Substitutions in a minibinder against an AraC-type arabinose-binding domain

The target is an AraC-type arabinose-binding/dimerisation domain-containing protein from Chloroflexota.

Target sequence: MRIERADPTADKGWHAGPWNSNLTISVGYANEGVDDPHVHKRITEIYLVARGTSEMRVEQETVTLEAGDMIIIDPGEAHTFLSSSPEYFHFVVHVPGLSADEAHAERSSVSRSRLGLR

Starting minibinder sequence: MDVELLKRFLDRVYESGVVSNKDIRKLGRLIREGELEEAYEFFEENFSEVSEELREMFYEVYRDAYEFYLEHGREGMLYENFYDLYYD

Co-folded model of the target and the binder:
């Protein structure tokens, strides 16, 4: 048995993945819906909202997520968070889980205009 | 940069109970992303109730981050912050 605890002083972090376990996925968390616009070439991202609300932009669609909601973002879908409520909390799962070097190499920042923002 | 020093500072402020979690997280993010002038201003505006010891600890954190920024630039700070998320 293993317990990982979120750090309330960080905006986000990683609980577990291939670097610290035998898992083939990575599991992280966030205390805020913050991120820069980006896209993954290999990773499917799964967000699981545990508390509060957030607003996401995925390509040209804006969606609102609430506690109990899940969103799956396929490889190649550019996305970002637009806002979150003060009490927001989510888990995030990467499939597959990658090392820091691999994750960095497959992730790309994109412009806000790619998402039709501003 | 000394990520452990930053973490200890933020934990101490959290334990003191005089600053909201949102503000603690924002300060940490600004420092890790190399937005150091904004971090300094945000600290001065929103952390006025921290003890003198915690204020001195912030200046130590800020100085360390600023020295790292001068050597490696903002891109170096962003790279360091990215890897820290996986090993912290």
């Amino acid at each position: 048995m293993r317990i990982e605890r979120a750090d309330p002083t960080a905006d986000k972090g990683w609980h577990a993945g291939p670097w610290n376990s035998n898992l083939t996925i990575s599991v992280g968390y966030a205390n805020e819906g913050v991120d820069d616009p980006h896209v993954h070439k290999r990773i499917t991202e799964i967000y699981l909202v545990a508390r509060g609300t957030s607003e996401m932009r995925v390509e040209q669609e804006t969606v609102t997520l609430e506690a109990g909601d899940m969103i799956i973002i396929d490889p190649g879908e550019a996305h970002t968070f637009l806002s979150s409520s003060p009490e927001y909390f989510h888990f995030v799962v990467h499939v597959p889980g990658l090392s820091a070097d691999e994750a960095h190499a497959e992730r790309s920042s994109v412009s806000r205009s790619r998402l039709g923002l501003r | 940069m000394d990520v452990e020093l930053l973490k200890r500072f933020l934990d101490r402020v959290y334990e003191s109970g005089v600053v909201s979690n949102k503000d603690i997280r924002k300060l940490g993010r600004l420092i890790r992303e190399g937005e150091l002038e904004e971090a300094y201003e945000f600290f001065e505006e929103n952390f006025s109730e921290v003890s003198e010891e915690l204020r001195e600890m912030f200046y130590e954190v800020y100085r360390d981050a600023y020295e790292f920024y001068l050597e490696h630039g903002r891109e170096g700070m962003l790279y360091e912050n990215f890897y820290d998320l996986y090993y912290d």

All structures and binding effects described here are computational predictions, and none was measured experimentally.

The binder bearing Arg32Trp and Phe82Tyr is predicted to engage the target less tightly than the parent sequence (the best design so far, here the starting one). In the parent, Arg32 on helix 2 has no lasting contact, while Phe82 on helix 5 rests against target Ala103 and His104. The mutant cannot be placed reliably on the target, so the contacts do not show whether the bulky indole or the added hydroxyl is responsible.

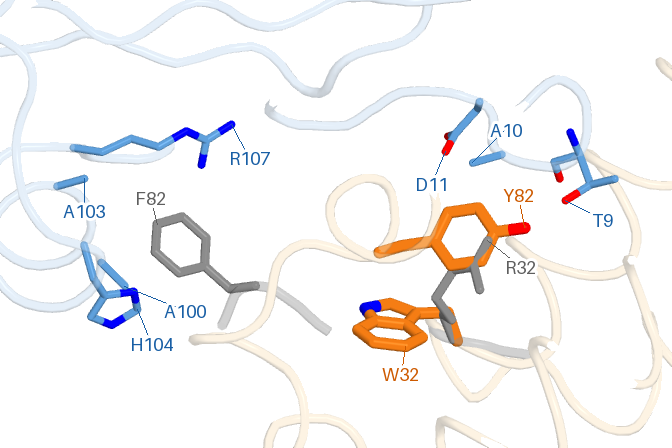
Phe82Tyr and Arg32Trp, overlaid on the parent pose near target Asp11, Ala103 and His104, with old side chains in gray, new ones in orange and target residues in blue. Dashes in these pictures mark polar contacts in a single prediction; the text goes by what most predictions agree on, which may be fewer bonds.

The Arg25Leu/Leu85Ser mutant is expected to bind less avidly than the parent sequence. Binder Arg25 hydrogen-bonds to the backbone of target Pro8 and forms a salt bridge with target Glu32, and binder Leu85 lies against target Lys12. A leucine side chain can make neither polar interaction, and serine offers little packing surface. Either loss could matter, although the mutant's binding mode is uncertain.

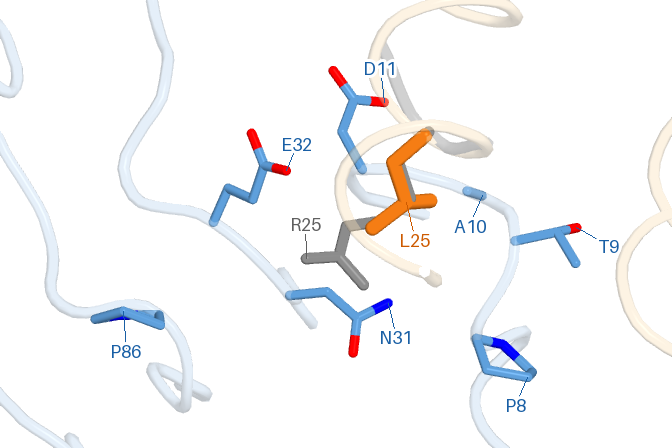
Arg25Leu, overlaid on the parent pose near target Pro8, Thr9 and Glu32.

With Leu10Phe, Tyr14Arg and Glu56Arg, affinity is predicted to decrease. Of the original residues, only Tyr14 on helix 1 has substantial contact, covering target Pro8 and Thr9. Removal of its ring is a plausible cause, but no dependable model of the mutant complex supports that inference.

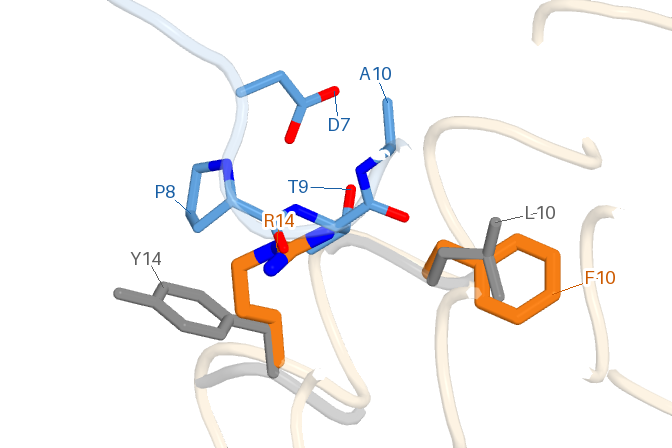
Tyr14Arg and Leu10Phe, overlaid on the parent pose beside target Asp7 to Ala10.

Together, Asn21Leu, Tyr83Phe and Asp88Gln greatly stabilize the modelled complex. Binder Leu21 packs against target Pro8 and Thr9, where asparagine only grazed the proline. Phe83 gives up the tyrosine's hydrogen bond to target Asp101, settles among the nonpolar target residues Trp14, Trp19, Ala100 and Ala103, and bonds to Trp14 through its backbone.

Unlike the aspartate it replaces, the terminal Gln88 is firmly engaged. It lies against target Lys12, Trp14 and Val92, hydrogen-bonds to target His90 and the Tyr29 backbone, and uses its own backbone to reach target His38 and His40. Neighbouring binder Tyr87 gains a hydrogen bond to target Glu106. Better nonpolar packing and an anchored C-terminus may both contribute, but their shares cannot be separated. All three substitutions enter the parent sequence.

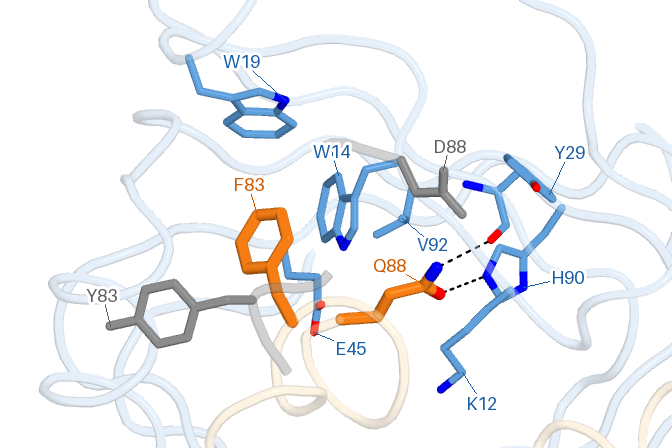
Asp88Gln and Tyr83Phe, with the old binder overlaid on the new pose near target Trp14, Trp19, Tyr29 and His90.

The binder bearing Lys7Arg, Tyr14Val and Phe82Glu is predicted to hold the target far less tightly than the parent sequence does. Position 7 stays peripheral, but Val14 hardly reaches target Thr9, and binder Leu21 comes away from target Pro8 and Thr9. Glu82 hydrogen-bonds to target His104 yet lacks the phenyl ring's packing against target Ala103 and Arg107. The new bond apparently fails to offset thinner packing in both regions.

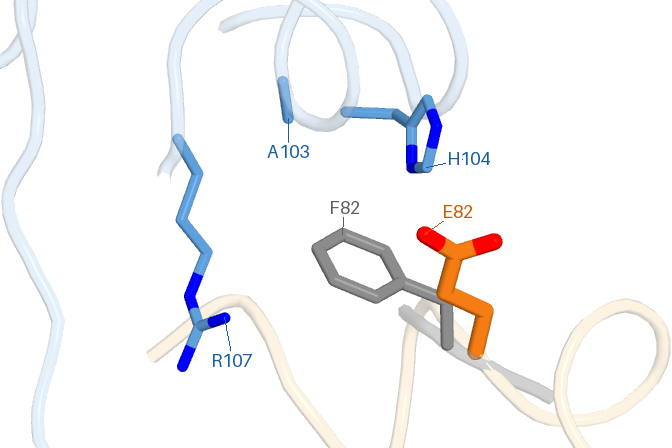
Phe82Glu beside target Ala103, His104 and Arg107.

The Ile24Gln/Phe82Asp mutant is expected to bind much less avidly than the parent sequence. Gln24 only brushes target Thr9, against which isoleucine packed, and the short, charged Asp82 has no steady partner. Binder Leu21 again disengages, and binder Tyr87 loses its backbone hydrogen bond to target Trp14. Both acidic replacements suggest that position 82 needs a larger nonpolar surface, though neither is tested alone.

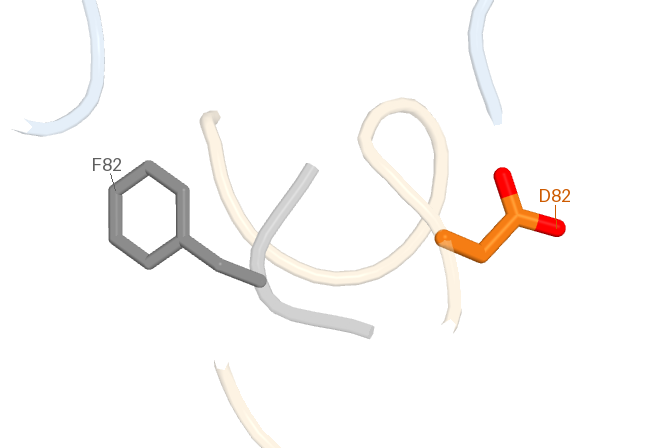
Phe82Asp, with the old binder overlaid on the new pose.

With Lys7Arg, Tyr79Arg and Gln88Arg, computed affinity falls. Arg7 remains marginal, and Arg79 loses the tyrosine's contacts with target Asp101 and His104. Arg88 stays in the glutamine's site but lacks the hydrogen bonds to target His40 and His90. It also brings a positive charge close to target Lys12, which may add repulsion.

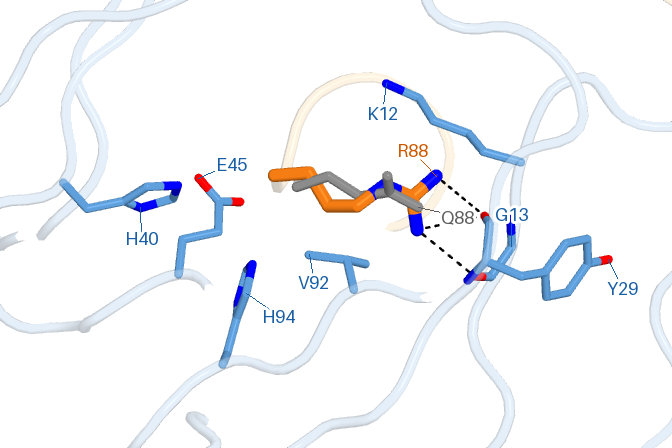
Gln88Arg among target Lys12, Tyr29, His40 and Val92.

The combination of Ile24Gly, Leu85Trp and Tyr87Phe strongly destabilizes the predicted complex. No reliable pose emerges, leaving only the parent's contacts as a guide. Glycine removes the side chain that meets target Thr9 and may loosen helix 2, tryptophan adds bulk near target Lys12, and phenylalanine lacks the hydroxyl that bonds to target Glu106.

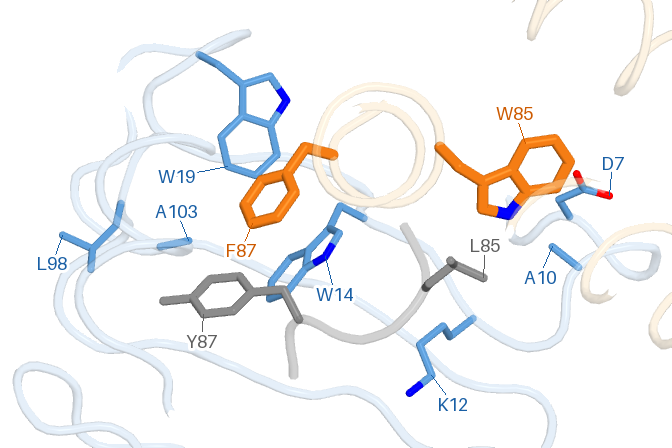
Tyr87Phe and Leu85Trp, overlaid on the parent pose near target Lys12, Trp14 and Ala103.

The binder carrying Arg25Thr, Tyr87Val and Gln88Tyr is modelled as engaging the target far less tightly than the parent sequence. Its position on the target is unresolved. In the parent, Tyr87 lies among target Trp14, His40, His94, Ala103, Glu106 and Arg107, a space that valine seems too small to fill. The other substitutions replace side chains that hydrogen-bond to the target backbone at Pro8 and Tyr29.

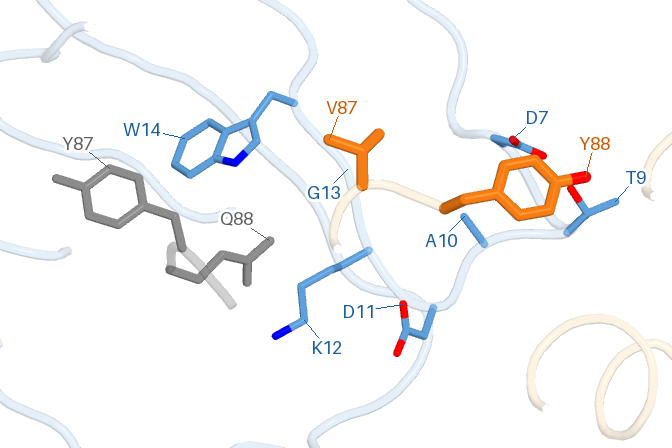
Gln88Tyr and Tyr87Val, overlaid on the parent pose near target Lys12, Gly13 and Trp14.

The Asp11Arg/Tyr79Arg mutant is predicted to bind far more avidly than the parent sequence. Binder Asp11 sat close to the like charge of target Asp7, and arginine turns that pairing into a salt bridge. Arg79 keeps contact with target His104 but gives up the hydrogen bond to target Asp101, while binder Phe82 and Gln88 shed some packing. The charge reversal is the more evident explanation, although it is not isolated. Both substitutions are carried forward into the parent sequence.

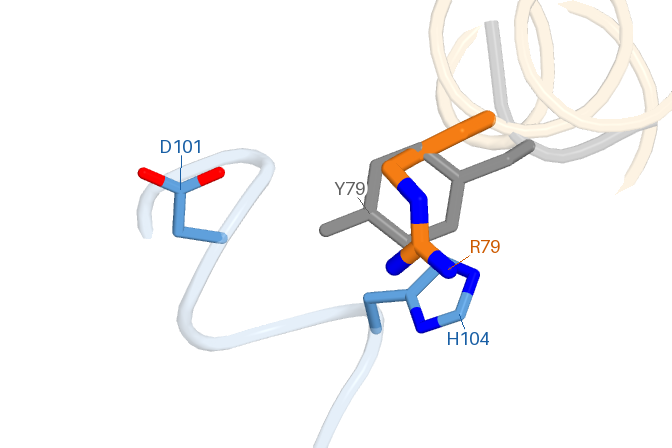
Tyr79Arg beside target Asp101 and His104.

With Tyr14Arg, Gly17Arg and Asp84Glu, affinity is expected to drop sharply. Arg14 still lies against target Pro8 and Thr9, Arg17 has no persistent target contact, and Glu84 stays at the margin of the interface. The contacts do not explain a loss of this size.

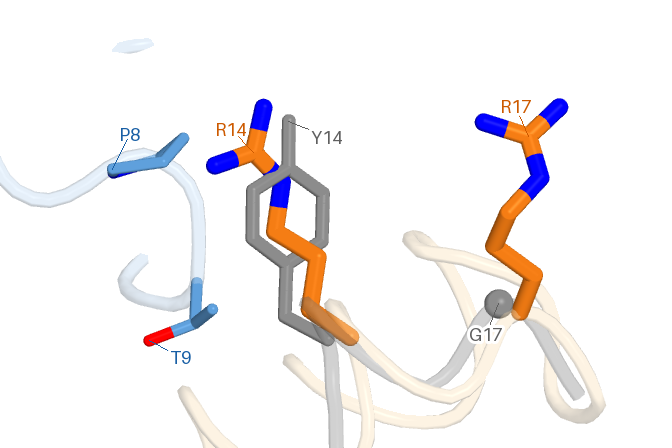
Tyr14Arg and Gly17Arg, shown with target Pro8 and Thr9.

Introducing Leu10Phe, Arg25Lys and Arg29Gly greatly destabilizes the modelled complex. In the parent, Leu10 rests on target Thr9, Arg25 hydrogen-bonds to the backbone of target Pro8, and Arg29 forms a salt bridge with target Asp11. Phenylalanine may crowd this loop, lysine keeps the charge but not the hydrogen-bonding geometry of arginine, and glycine cannot form the salt bridge. The mutant adopts no well-defined pose, so these explanations remain tentative.

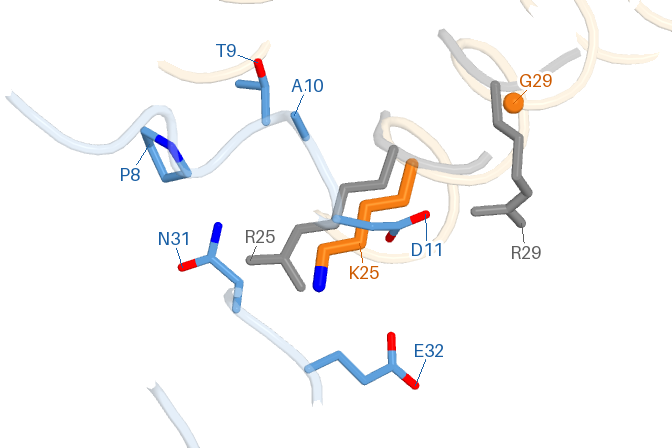
Arg25Lys and Arg29Gly, overlaid on the parent pose near target Pro8, Asp11 and Asn31.

The binder bearing Arg79Tyr, Phe83Lys and Asp84Glu is predicted to engage the target less tightly than the parent sequence does. Tyr79 recovers its hydrogen bond to target Asp101, but Lys83 retains only target Ala100 from the phenylalanine's surroundings. The binder shifts, so that its Tyr87 leaves target Trp14 and His40 while its Arg25 and Arg29 form salt bridges with target Glu32. A charged side chain probably suits the tryptophan-lined site poorly, and the added polar contacts do not appear to compensate.

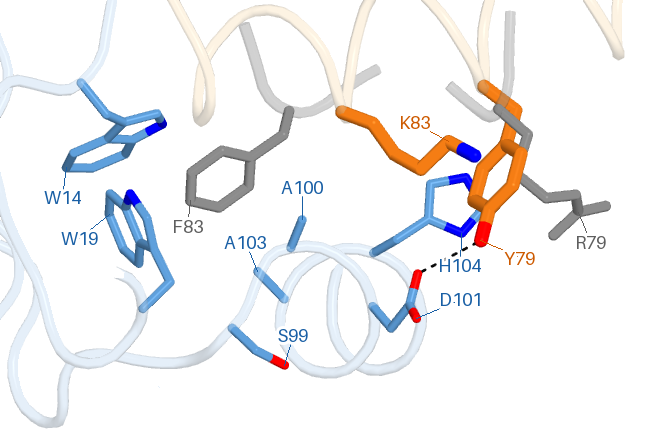
Phe83Lys and Arg79Tyr, shown with target Trp14, Trp19, Ala100, Asp101 and His104.

The Tyr14Arg/Phe83Tyr mutant is expected to bind less avidly than the parent sequence. Both positions keep their packing partners, and Tyr83 adds a hydrogen bond to the backbone of target Leu98. The contacts therefore give no clear reason for the decline, though burying a hydroxyl or exchanging a rigid ring for a flexible chain could carry a cost.

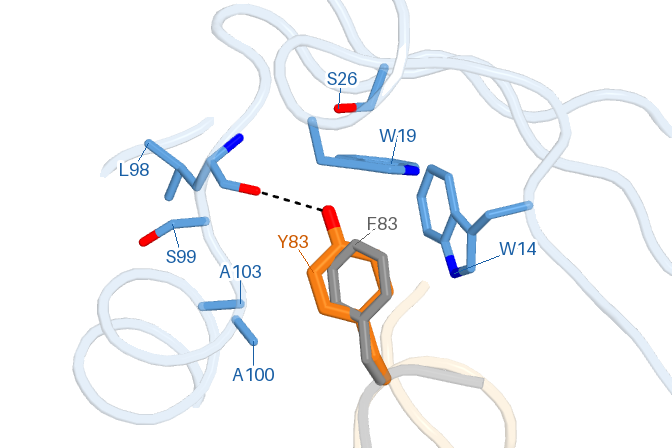
Phe83Tyr among target Trp14, Trp19, Leu98 and Ala100.

With Tyr14Leu and Tyr87Phe, predicted affinity decreases steeply. Leu14 still meets target Pro8 and Thr9. Phe87 loses the hydrogen bond to target Glu106 and the packing against target His40, Glu106 and Arg107, while binder Leu21 and Phe83 also lose contacts. This suggests that the Tyr87 hydroxyl helps seat the C-terminal segment, although Tyr14Leu may share the responsibility.

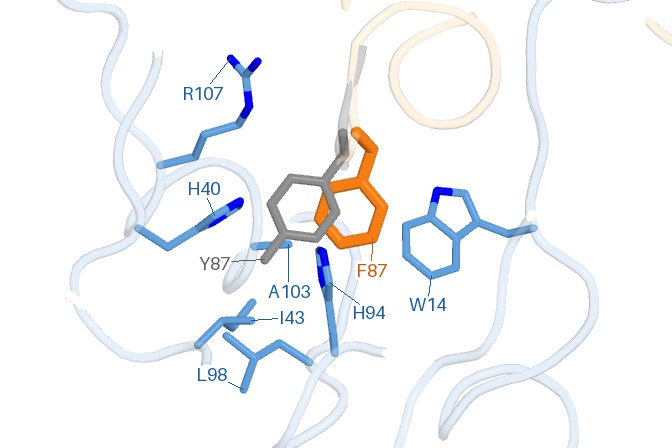
Tyr87Phe among target Trp14, His40, His94 and Arg107.

Combining Tyr14Leu, Arg29Leu and Phe83Tyr markedly destabilizes the computed complex. Leu29 cannot keep the arginine's salt bridge with target Asp11. Tyr83 again bonds to the target Leu98 backbone, but binder Leu21 no longer packs against target Thr9, nor binder Tyr87 against target Trp14. The missing charge pair and the reduced packing are both plausible causes.

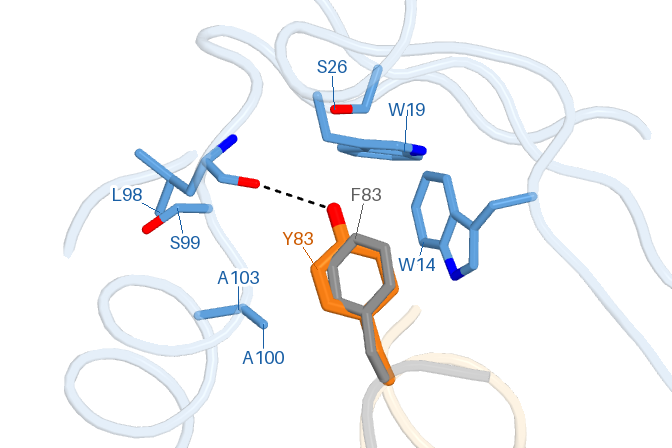
Phe83Tyr beside target Trp14, Trp19, Leu98 and Ala103.

The binder carrying Phe83Ser and Gln88Arg is predicted to hold the target far less tightly than the parent sequence does. The small Ser83 only skims target Trp14 and Ala100. Arg88 trades all of the glutamine's contacts for a backbone hydrogen bond to target Arg107. New salt bridges from binder Arg25 to target Glu32 and from binder Arg32 to target Asp11 seem unable to make up for the vacated sites.

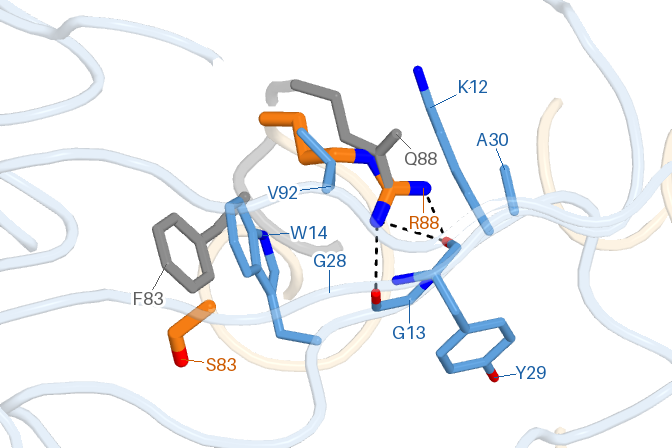
Gln88Arg and Phe83Ser, shown with target Lys12, Trp14, Tyr29 and Val92.

The best design overall carries Asp11Arg, Asn21Leu, Tyr79Arg, Tyr83Phe and Asp88Gln. Its interface is modelled with confidence, and it is predicted to bind far more tightly than the starting design.

Final sequence: MDVELLKRFLRRVYESGVVSLKDIRKLGRLIREGELEEAYEFFEENFSEVSEELREMFYEVYRDAYEFYLEHGREGMLRENFFDLYYQ

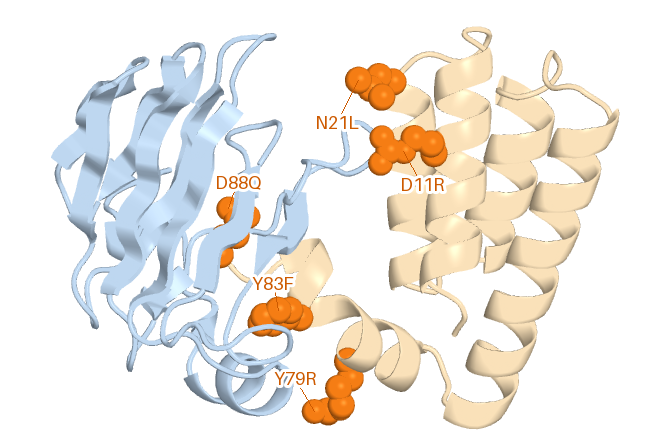
The final complex, with the target in pale blue, the binder in pale orange and the side chains that differ from the start as orange spheres.

The predictions favor a binder that grips two regions of this target. At the target's Asp7 to Asp11 loop, they favor binder Leu10, Tyr14, Leu21 and Ile24 packed around target Pro8 and Thr9, binder Arg25 bonded to the loop backbone, and binder Arg11 and Arg29 paired with target Asp7 and Asp11, respectively. At the second region, they favor phenylalanine at binder position 82 against target His104 and Arg107, phenylalanine at 83 against target Trp14 and Trp19, tyrosine at 87 to reach target Glu106, and a neutral glutamine at 88 among target His38, His40 and His90.

The predictions disfavor an acid at binder position 11 or 82, a small or charged residue at 83, removal of the hydroxyl at 87, arginine at 88, and the tested replacements of binder Tyr14, Ile24, Arg25 and Arg29. Because every mutant combines substitutions, these preferences for individual positions remain inferences.